Eighteen-helix-surface notes: a 70-residue minibinder for a Pantoea glycerol-3-phosphate dehydrogenase domain

The target is a protein from Pantoea containing the C-terminal domain of glycerol-3-phosphate dehydrogenase, possibly shown here as one domain of a longer chain: MPIGGGRDFPAPSGQTAWLAQLAQQYSLPLSRVSQLVRRYGSRALPILQIIQQQGEQPLQHHAGYSDLELRYVIEHEQVQQLEDLLVRRTSLAICGELTPSLVAEIAELMADLRGWNSTQRQHHLHSCCASLARQHGLTRLNPTLFQEETRHVSQ
The binder is a 70-residue minibinder, and this is its starting sequence: MLSEEEIERRIKEKVDNMSEEDLLDAMEAALEMMEKQIEDDEDSKKVNDIYVFIFFYSLQRLQELRRRRQ

Here is the predicted structure of the unmutated complex.
Amino acid sequence: MPIGGGRDFPAPSGQTAWLAQLAQQYSLPLSRVSQLVRRYGSRALPILQIIQQQGEQPLQHHAGYSDLELRYVIEHEQVQQLEDLLVRRTSLAICGELTPSLVAEIAELMADLRGWNSTQRQHHLHSCCASLARQHGLTRLNPTLFQEETRHVSQ
Amino acid sequence: MLSEEEIERRIKEKVDNMSEEDLLDAMEAALEMMEKQIEDDEDSKKVNDIYVFIFFYSLQRLQELRRRRQ
Repeated sequence: MPIGGGRDFPAPSGQTAWLAQLAQQYSLPLSRVSQLVRRYGSRALPILQIIQQQGEQPLQHHAGYSDLELRYVIEHEQVQQLEDLLVRRTSLAICGELTPSLVAEIAELMADLRGWNSTQRQHHLHSCCASLARQHGLTRLNPTLFQEETRHVSQ
Repeated sequence: MLSEEEIERRIKEKVDNMSEEDLLDAMEAALEMMEKQIEDDEDSKKVNDIYVFIFFYSLQRLQELRRRRQ
């Protein structure tokens, strides 16, 4: 949930007109503005401004999020680790939407923004996986489980 | 030599047949192997990426199975 988004938030009956005004002001579909306001509350306003100035692209592997939207979240919303983004600042983990392709795309976006080298990217991915695994209660370890599938990858 | 696409296909086939307990084991095994592959060379990066794939594909499948139990 966004932090501190309710103070300048109109009552539900006034939201339709206010959202329509924002959509007109920022030249975006009402549905996209509604989505951003639902996600971020009043913090949607800086995001709308960036989108208007630069144009956004939906993620390749998830049409419900965009590059500029995630850039803003990473830079301004207390995102230090990859799991902060995937678990707490988006609905992706909760909604069961973390596919391998999507995670790779988001990790690359975050790595580019933070200047991670390959080793740092690997550490952040490992930390994210560890956090998710802890949420699901891991009990046993079988390190040979995929050994055949990974043999000779390096060649 | 197996292509990356063929490797992924074989992993999906194995994971698609796993029980919930096996999926948790796969996620934990992938996590341990990712830790062992954290080095700055191309071979370690490729193996690490495969275990990241295993982890998230297994998680996706686990969530599907849990959703169906209702």

The binder has three helices. Helix 3 lies along a greasy stretch of the target formed by Leu98, Pro100, Val103, Cys129, Leu132 and Ala133, with Phe53, Phe55 and Phe56 supplying most of the contact. Helix 2 runs past the target's His126 and the loop from Leu138 to Pro143, where the binder's Glu21 and Asp25 pair with the target's Arg140. Helix 1 sits near the target's Leu145, Phe146 and Glu149, and its Lys14 forms a salt bridge with that glutamate. Both the structures and the verdicts on binding are computed, the verdicts coming from interface scores on predicted complexes, and nothing here has been measured. Each variant is compared with the running best, which at first is the starting design.

The first variant swaps leucine 59 to arginine, in helix 3. It is a large predicted loss, so the starting design stays the running best. Leu59 packs against the target's His136; with arginine there, the model no longer places the binder with confidence, leaving no new contacts to read. A likely reason is that a long, charged side chain replaces a greasy one at a packed position.

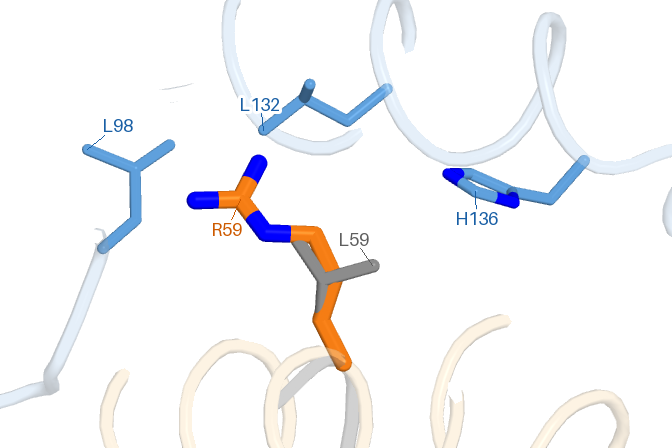
Leucine 59 to arginine, with the variant laid onto the earlier design's pose: old side chain gray, new one orange, and the target's Leu98, Leu132 and His136 blue. These views use one predicted model apiece and draw its polar contacts as dashes; some don't hold up in repeat predictions, and the text doesn't count them.

The next variant makes two swaps in helix 3: leucine 59 to isoleucine and glutamine 60 to aspartate. It is less likely to bind, by the model, and is not kept. Ile59 still packs on the target's His136, but Asp60 loses the packing that Gln60 has on Thr99, and Asp25 no longer packs on Arg140. Aspartate's shorter side chain may explain the lost reach at 60, though the pair cannot be separated.

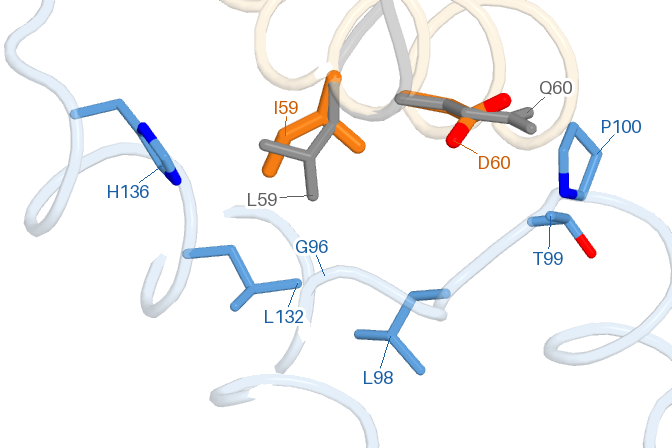
Leucine 59 to isoleucine and glutamine 60 to aspartate, with the target's Gly96, Leu98, Thr99, Pro100, Leu132 and His136.

Aspartate 43 to threonine, at the start of helix 3, is strongly deleterious in the prediction, and the running best is unchanged. Asp43 packs on the target's Ser154, while the threonine variant has no reliable placement on the target. The swap removes a negative charge, but one modest contact does not explain so large a drop.

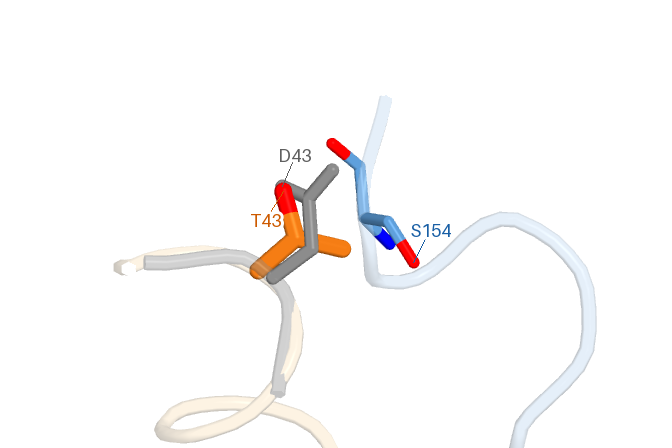
Aspartate 43 to threonine, with the variant laid onto the earlier design's pose, and the target's Ser154.

Another double variant swaps aspartate 25 to proline in helix 2 and lysine 46 to arginine in helix 3. It is predicted to destabilize the complex severely, and the running best stands. Asp25 pairs with the target's Arg140 and Lys46 packs on Val153; neither contact can be traced in the variant, whose pose is uncertain. Proline removes the negative charge and fits poorly inside a helix, whereas arginine keeps lysine's positive charge, so the proline is the likelier culprit, but the two were not tested apart.

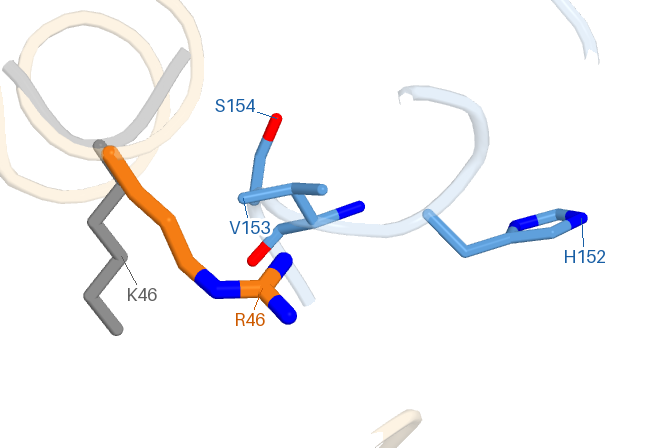
Lysine 46 to arginine, with the variant laid onto the earlier design's pose, and the target's His152, Val153 and Ser154.

Phenylalanine 55 to methionine, in the middle of helix 3, underperforms badly in silico and is dropped. Phe55 packs on the target's Cys129, Leu132 and Ala133, and the model cannot settle on a pose once it is replaced. Methionine is also greasy, so the inference is that this spot depends on the bulk and flat face of an aromatic ring.

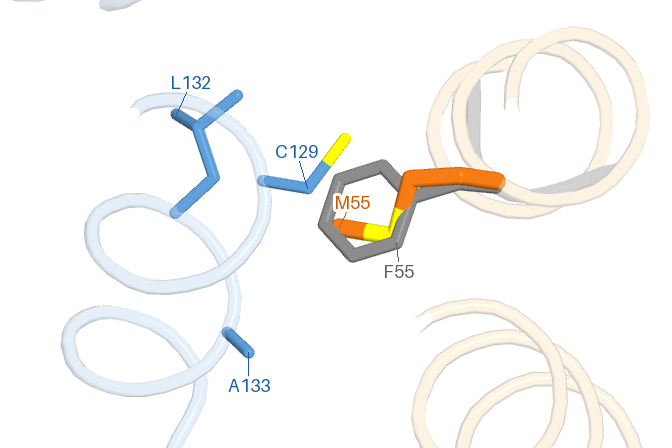
Phenylalanine 55 to methionine, with the target's Cys129, Leu132 and Ala133.

The next variant swaps glutamate 39 to glycine, in the loop between helices 2 and 3, and valine 47 to isoleucine in helix 3. It is a predicted gain and becomes the running best. Glu39 only grazes the target's Gln122, whereas Gly39 hydrogen-bonds to it through its backbone. Ile47 loses valine's packing on Val153. Nearby, Leu31 gains a backbone hydrogen bond to His126, Met34 reaches Leu125 and Ile38 reaches Thr119, while Glu28 gives up its contacts with Leu138, Thr139 and Arg140. The new loop contacts may account for the gain, but the swaps came together and neither can claim it.

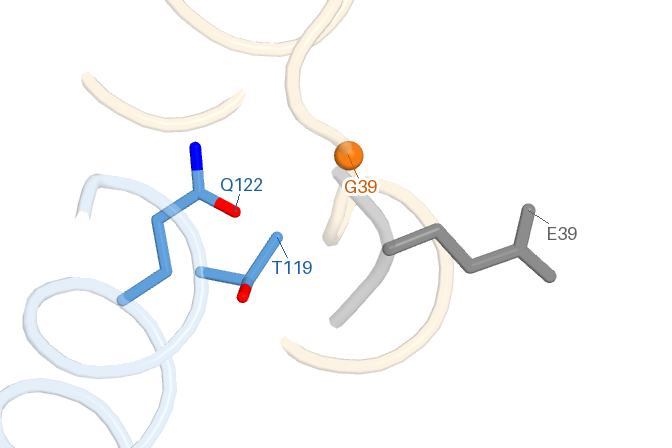
Glutamate 39 to glycine, with the target's Thr119 and Gln122.

Aspartate 40 to glutamate, in the same loop, is predicted to be neutral, so the running best remains. The longer side chain turns a glancing touch on the target's Ser118 and Thr119 into packing and hydrogen bonds with both. Why these extra contacts bring no predicted benefit is not evident from the structure.

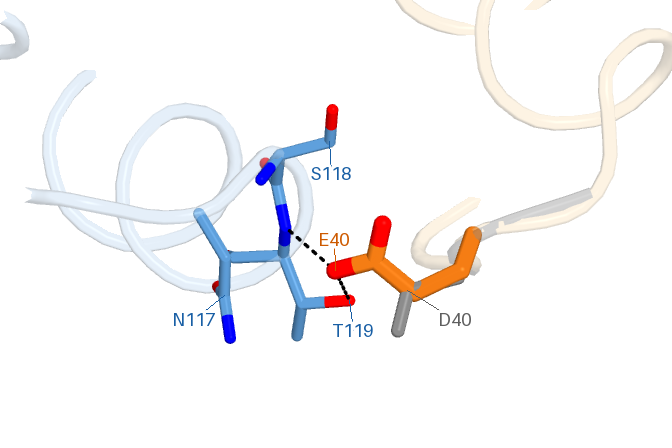
Aspartate 40 to glutamate, with the old binder laid onto the new pose, and the target's Asn117, Ser118 and Thr119.

Leucine 31 to valine, in helix 2, outperforms the running best in silico and takes its place. The smaller side chain keeps its packing on the target's Cys129 and Ala130, and the backbone hydrogen bond to His126 survives, though the side chain no longer packs on that histidine and Met34 loses Leu125. Contacts are lost overall, so they do not explain the gain; a better fit for a smaller greasy group is only a possibility.

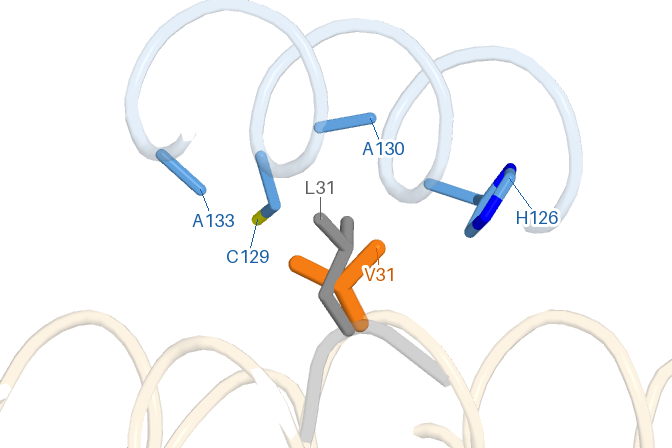
Leucine 31 to valine, with the old binder laid onto the new pose, and the target's His126, Cys129, Ala130 and Ala133.

Arginine 66 to serine, near the end of helix 3, makes little predicted difference and is not carried forward. Arg66 hydrogen-bonds to the target's His136, and the shorter serine does not reach it. Leu59 also loses its packing on His136, while Glu21 gains a salt bridge with Arg140, which may offset the loss.

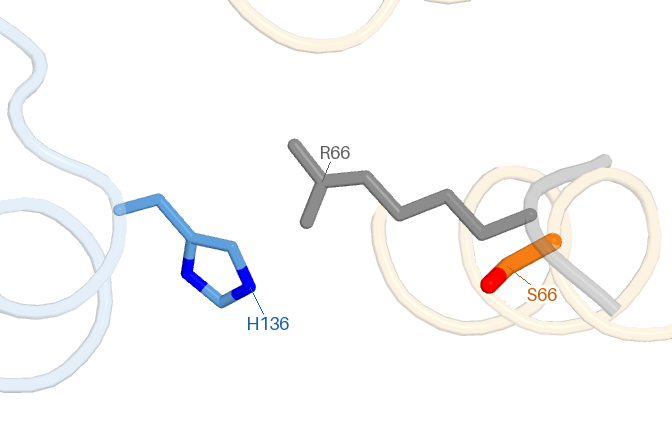
Arginine 66 to serine, with the target's His136.

Aspartate 22 to glutamate, in helix 2, leaves predicted binding about where it was, and the running best is retained. Neither side chain has a steady contact with the target, and the charge is the same, so a flat result is unsurprising.

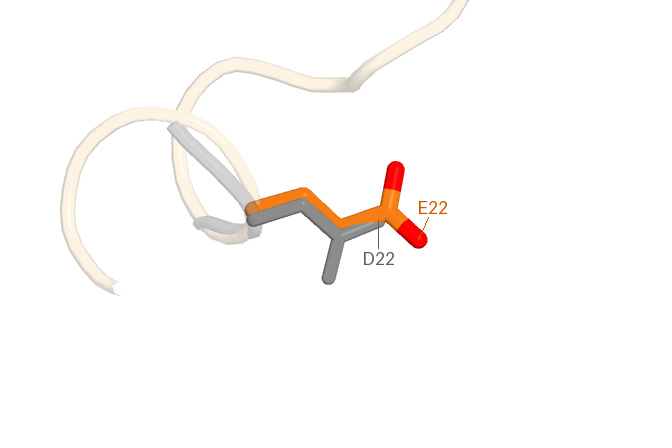
Aspartate 22 to glutamate, a position with no target residue close enough to be drawn.

A variant near the start of the chain swaps leucine 2 to threonine and isoleucine 7 to asparagine. It is neutral by the model, and neither swap is kept. Thr2 loses leucine's packing on the target's His152, while Asn7, which is polar, gains packing on Glu149 and a hydrogen bond to its backbone. Lys14 also packs on Glu149, and Met34 returns to Leu125. These gains may balance the loss.

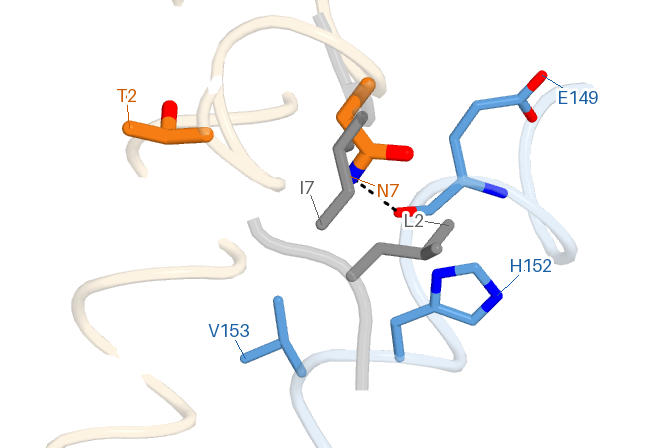
Isoleucine 7 to asparagine and leucine 2 to threonine, with the target's Glu149, His152 and Val153.

Lysine 14 to arginine in helix 1, together with glutamate 35 to aspartate in helix 2, gives no clear predicted change, and the running best holds. Arg14 keeps the salt bridge with the target's Glu149 and the hydrogen bond to the backbone of Leu145, though its packing moves from Phe146 to Leu145. Asp35 still packs on His126. Both swaps preserve charge, which probably explains the level result.

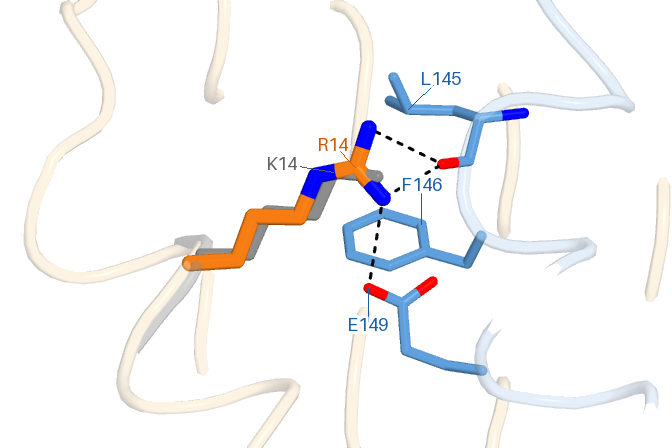
Lysine 14 to arginine, with the target's Leu145, Phe146 and Glu149.

Methionine 34 to alanine, in helix 2, is predicted to be neutral and is set aside. Met34 packs on the target's His126 and Cys129; the much smaller alanine just brushes His126. Ile38 picks up packing on Gln122, which may partly compensate.

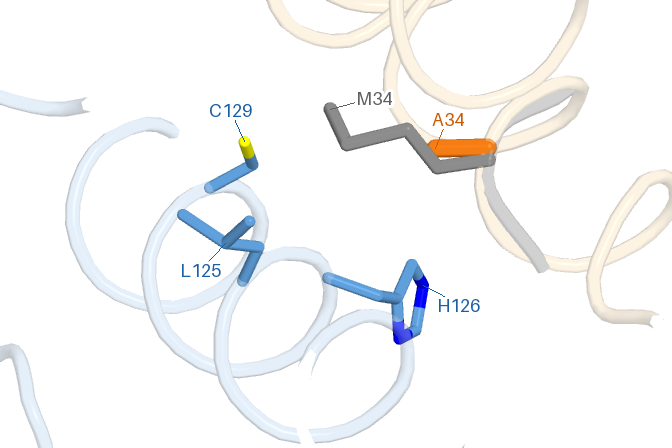
Methionine 34 to alanine, with the target's Leu125, His126 and Cys129.

Isoleucine 7 to proline, in helix 1, scarcely shifts the prediction either, and the running best is untouched. Ile7 makes only light contact with the target's Glu149 and Val153, and proline makes none that lasts. With so little contact to lose, a small effect is reasonable.

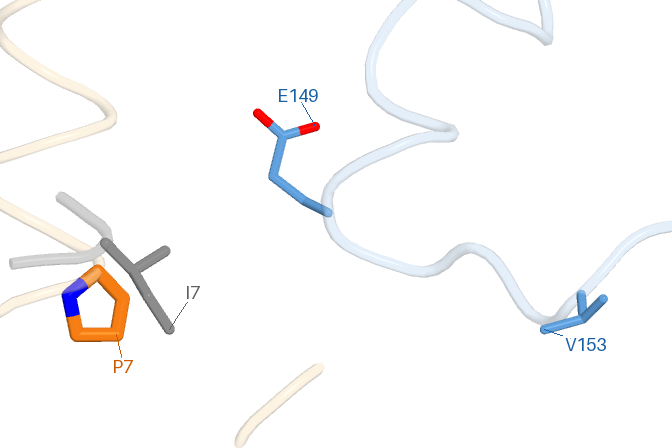
Isoleucine 7 to proline, with the target's Glu149 and Val153.

Phenylalanine 56 to tyrosine, in helix 3, is a large predicted loss and is rejected. Phe56 packs on the target's Leu98, Pro100, Val103, Cys129 and Leu132. Tyr56 holds none of these steadily, and the neighboring Tyr57 and Leu59 lose Pro100 and His136. The ring is still there, so the likely problem is the added polar hydroxyl in greasy surroundings.

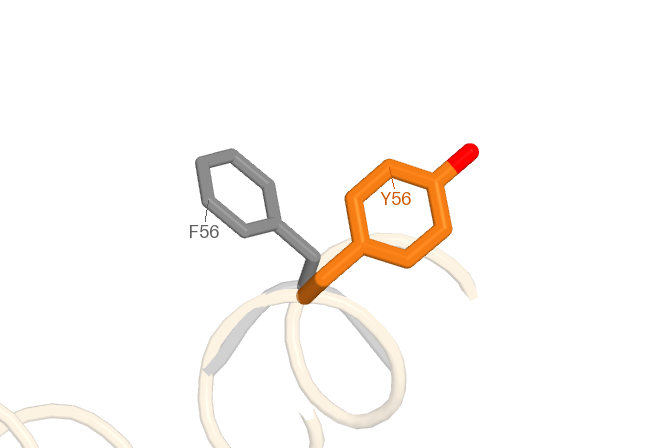
Phenylalanine 56 to tyrosine, with the old binder laid onto the new pose and no target residue close enough to be drawn.

Aspartate 22 to leucine, back in helix 2, is about as likely to bind as the running best, by the model, and is not adopted. The greasy side chain manages only a faint touch on the target's Leu145. Like glutamate before it, leucine finds little to hold here.

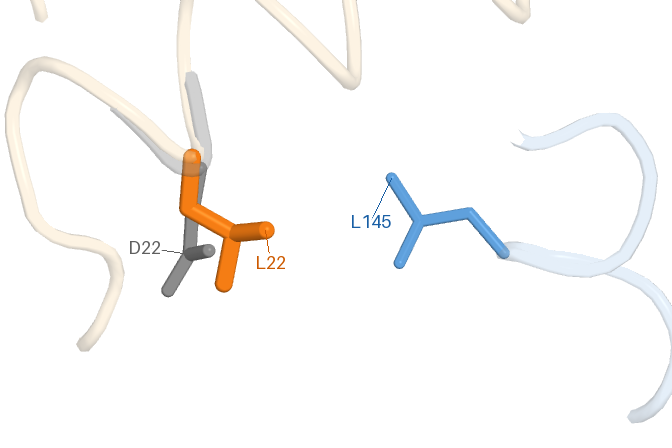
Aspartate 22 to leucine, with the target's Leu145.

Asparagine 48 to phenylalanine, in helix 3, is predicted to stabilize the complex and becomes the running best. Asn48 packs only on the target's Gln122; Phe48 keeps that contact and adds Leu125 and His126. The larger, greasier ring probably helps by covering more of this surface.

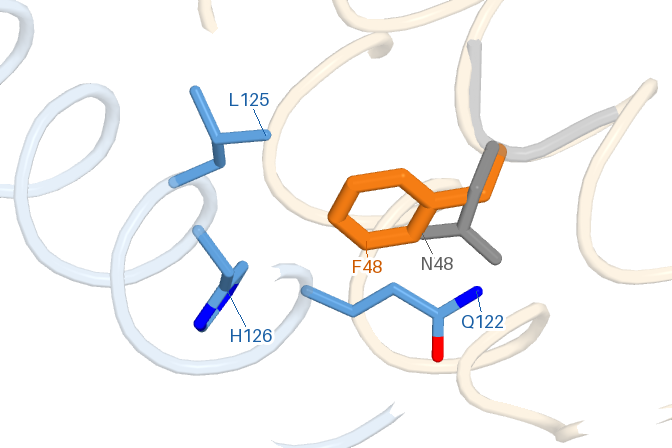
Asparagine 48 to phenylalanine, with the target's Gln122, Leu125 and His126.

Methionine 1 to histidine and glutamine 60 to glutamate form another double variant. It is predicted to be neutral, so the running best does not change. His1 still packs on the target's Gln155, and Glu60 still packs on Thr99. With both contacts preserved, a level result makes sense.

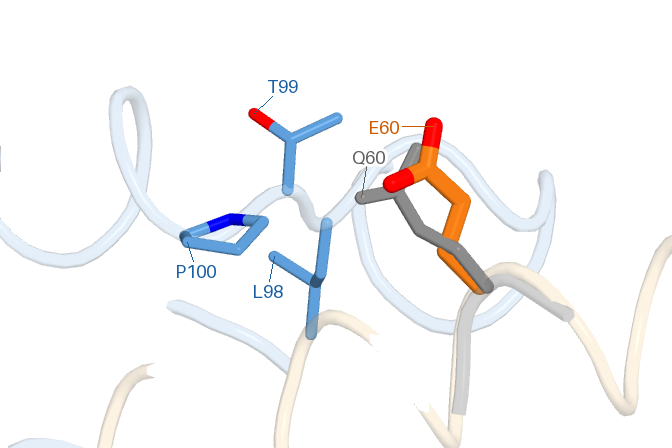
Glutamine 60 to glutamate, with the target's Leu98, Thr99 and Pro100.

The best design overall is therefore the one with phenylalanine 48, which also carries glycine 39, isoleucine 47 and valine 31. It is predicted to be far better than the starting design, and its modelled interface is confident: MLSEEEIERRIKEKVDNMSEEDLLDAMEAAVEMMEKQIGDDEDSKKIFDIYVFIFFYSLQRLQELRRRRQ

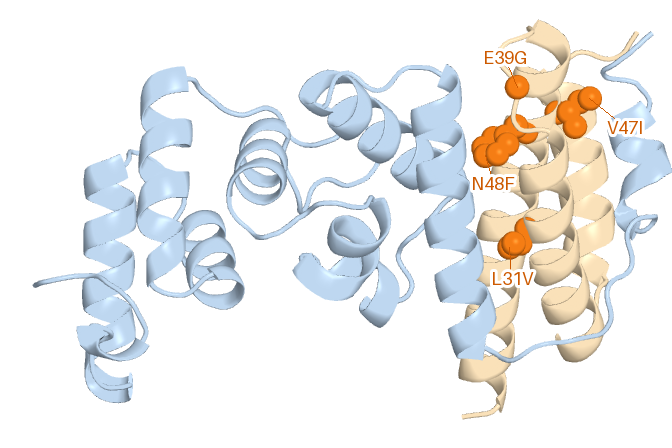
The whole complex, with the target pale blue, the binder pale orange, and the side chains that differ from the start shown as orange spheres.

Taken together, the predictions favor a binder that lays a greasy, aromatic helix 3 along the target's Leu98, Pro100, Val103, Cys129, Leu132 and Ala133. Positions 55 and 56 carry much of that interface and should stay phenylalanine: methionine at 55 and tyrosine at 56 are both heavily penalized. Position 59, against His136, wants a greasy side chain and not arginine; isoleucine keeps the contact, but was tried only alongside a swap at 60. Position 48 favors a large aromatic that spans Gln122, Leu125 and His126, and position 31 a compact greasy residue such as valine beside Cys129 and Ala130.

Charge matters in places. A positive side chain at 14 suits Glu149, with lysine and arginine both serving. Aspartate 43 is best left alone, although its contacts do not show why. Proline at 25 is best avoided, with the caution that it was tested only together with a swap at 46. Glycine at 39 and isoleucine at 47 are favored as a pair, with their separate shares unknown. Positions 7, 22, 34, 40 and 66 tolerate the swaps tried there, so they offer room to adjust other properties. Extra contacts alone are a poor guide: glutamate 40 adds several for no predicted gain, while valine 31 gives some up and is still preferred.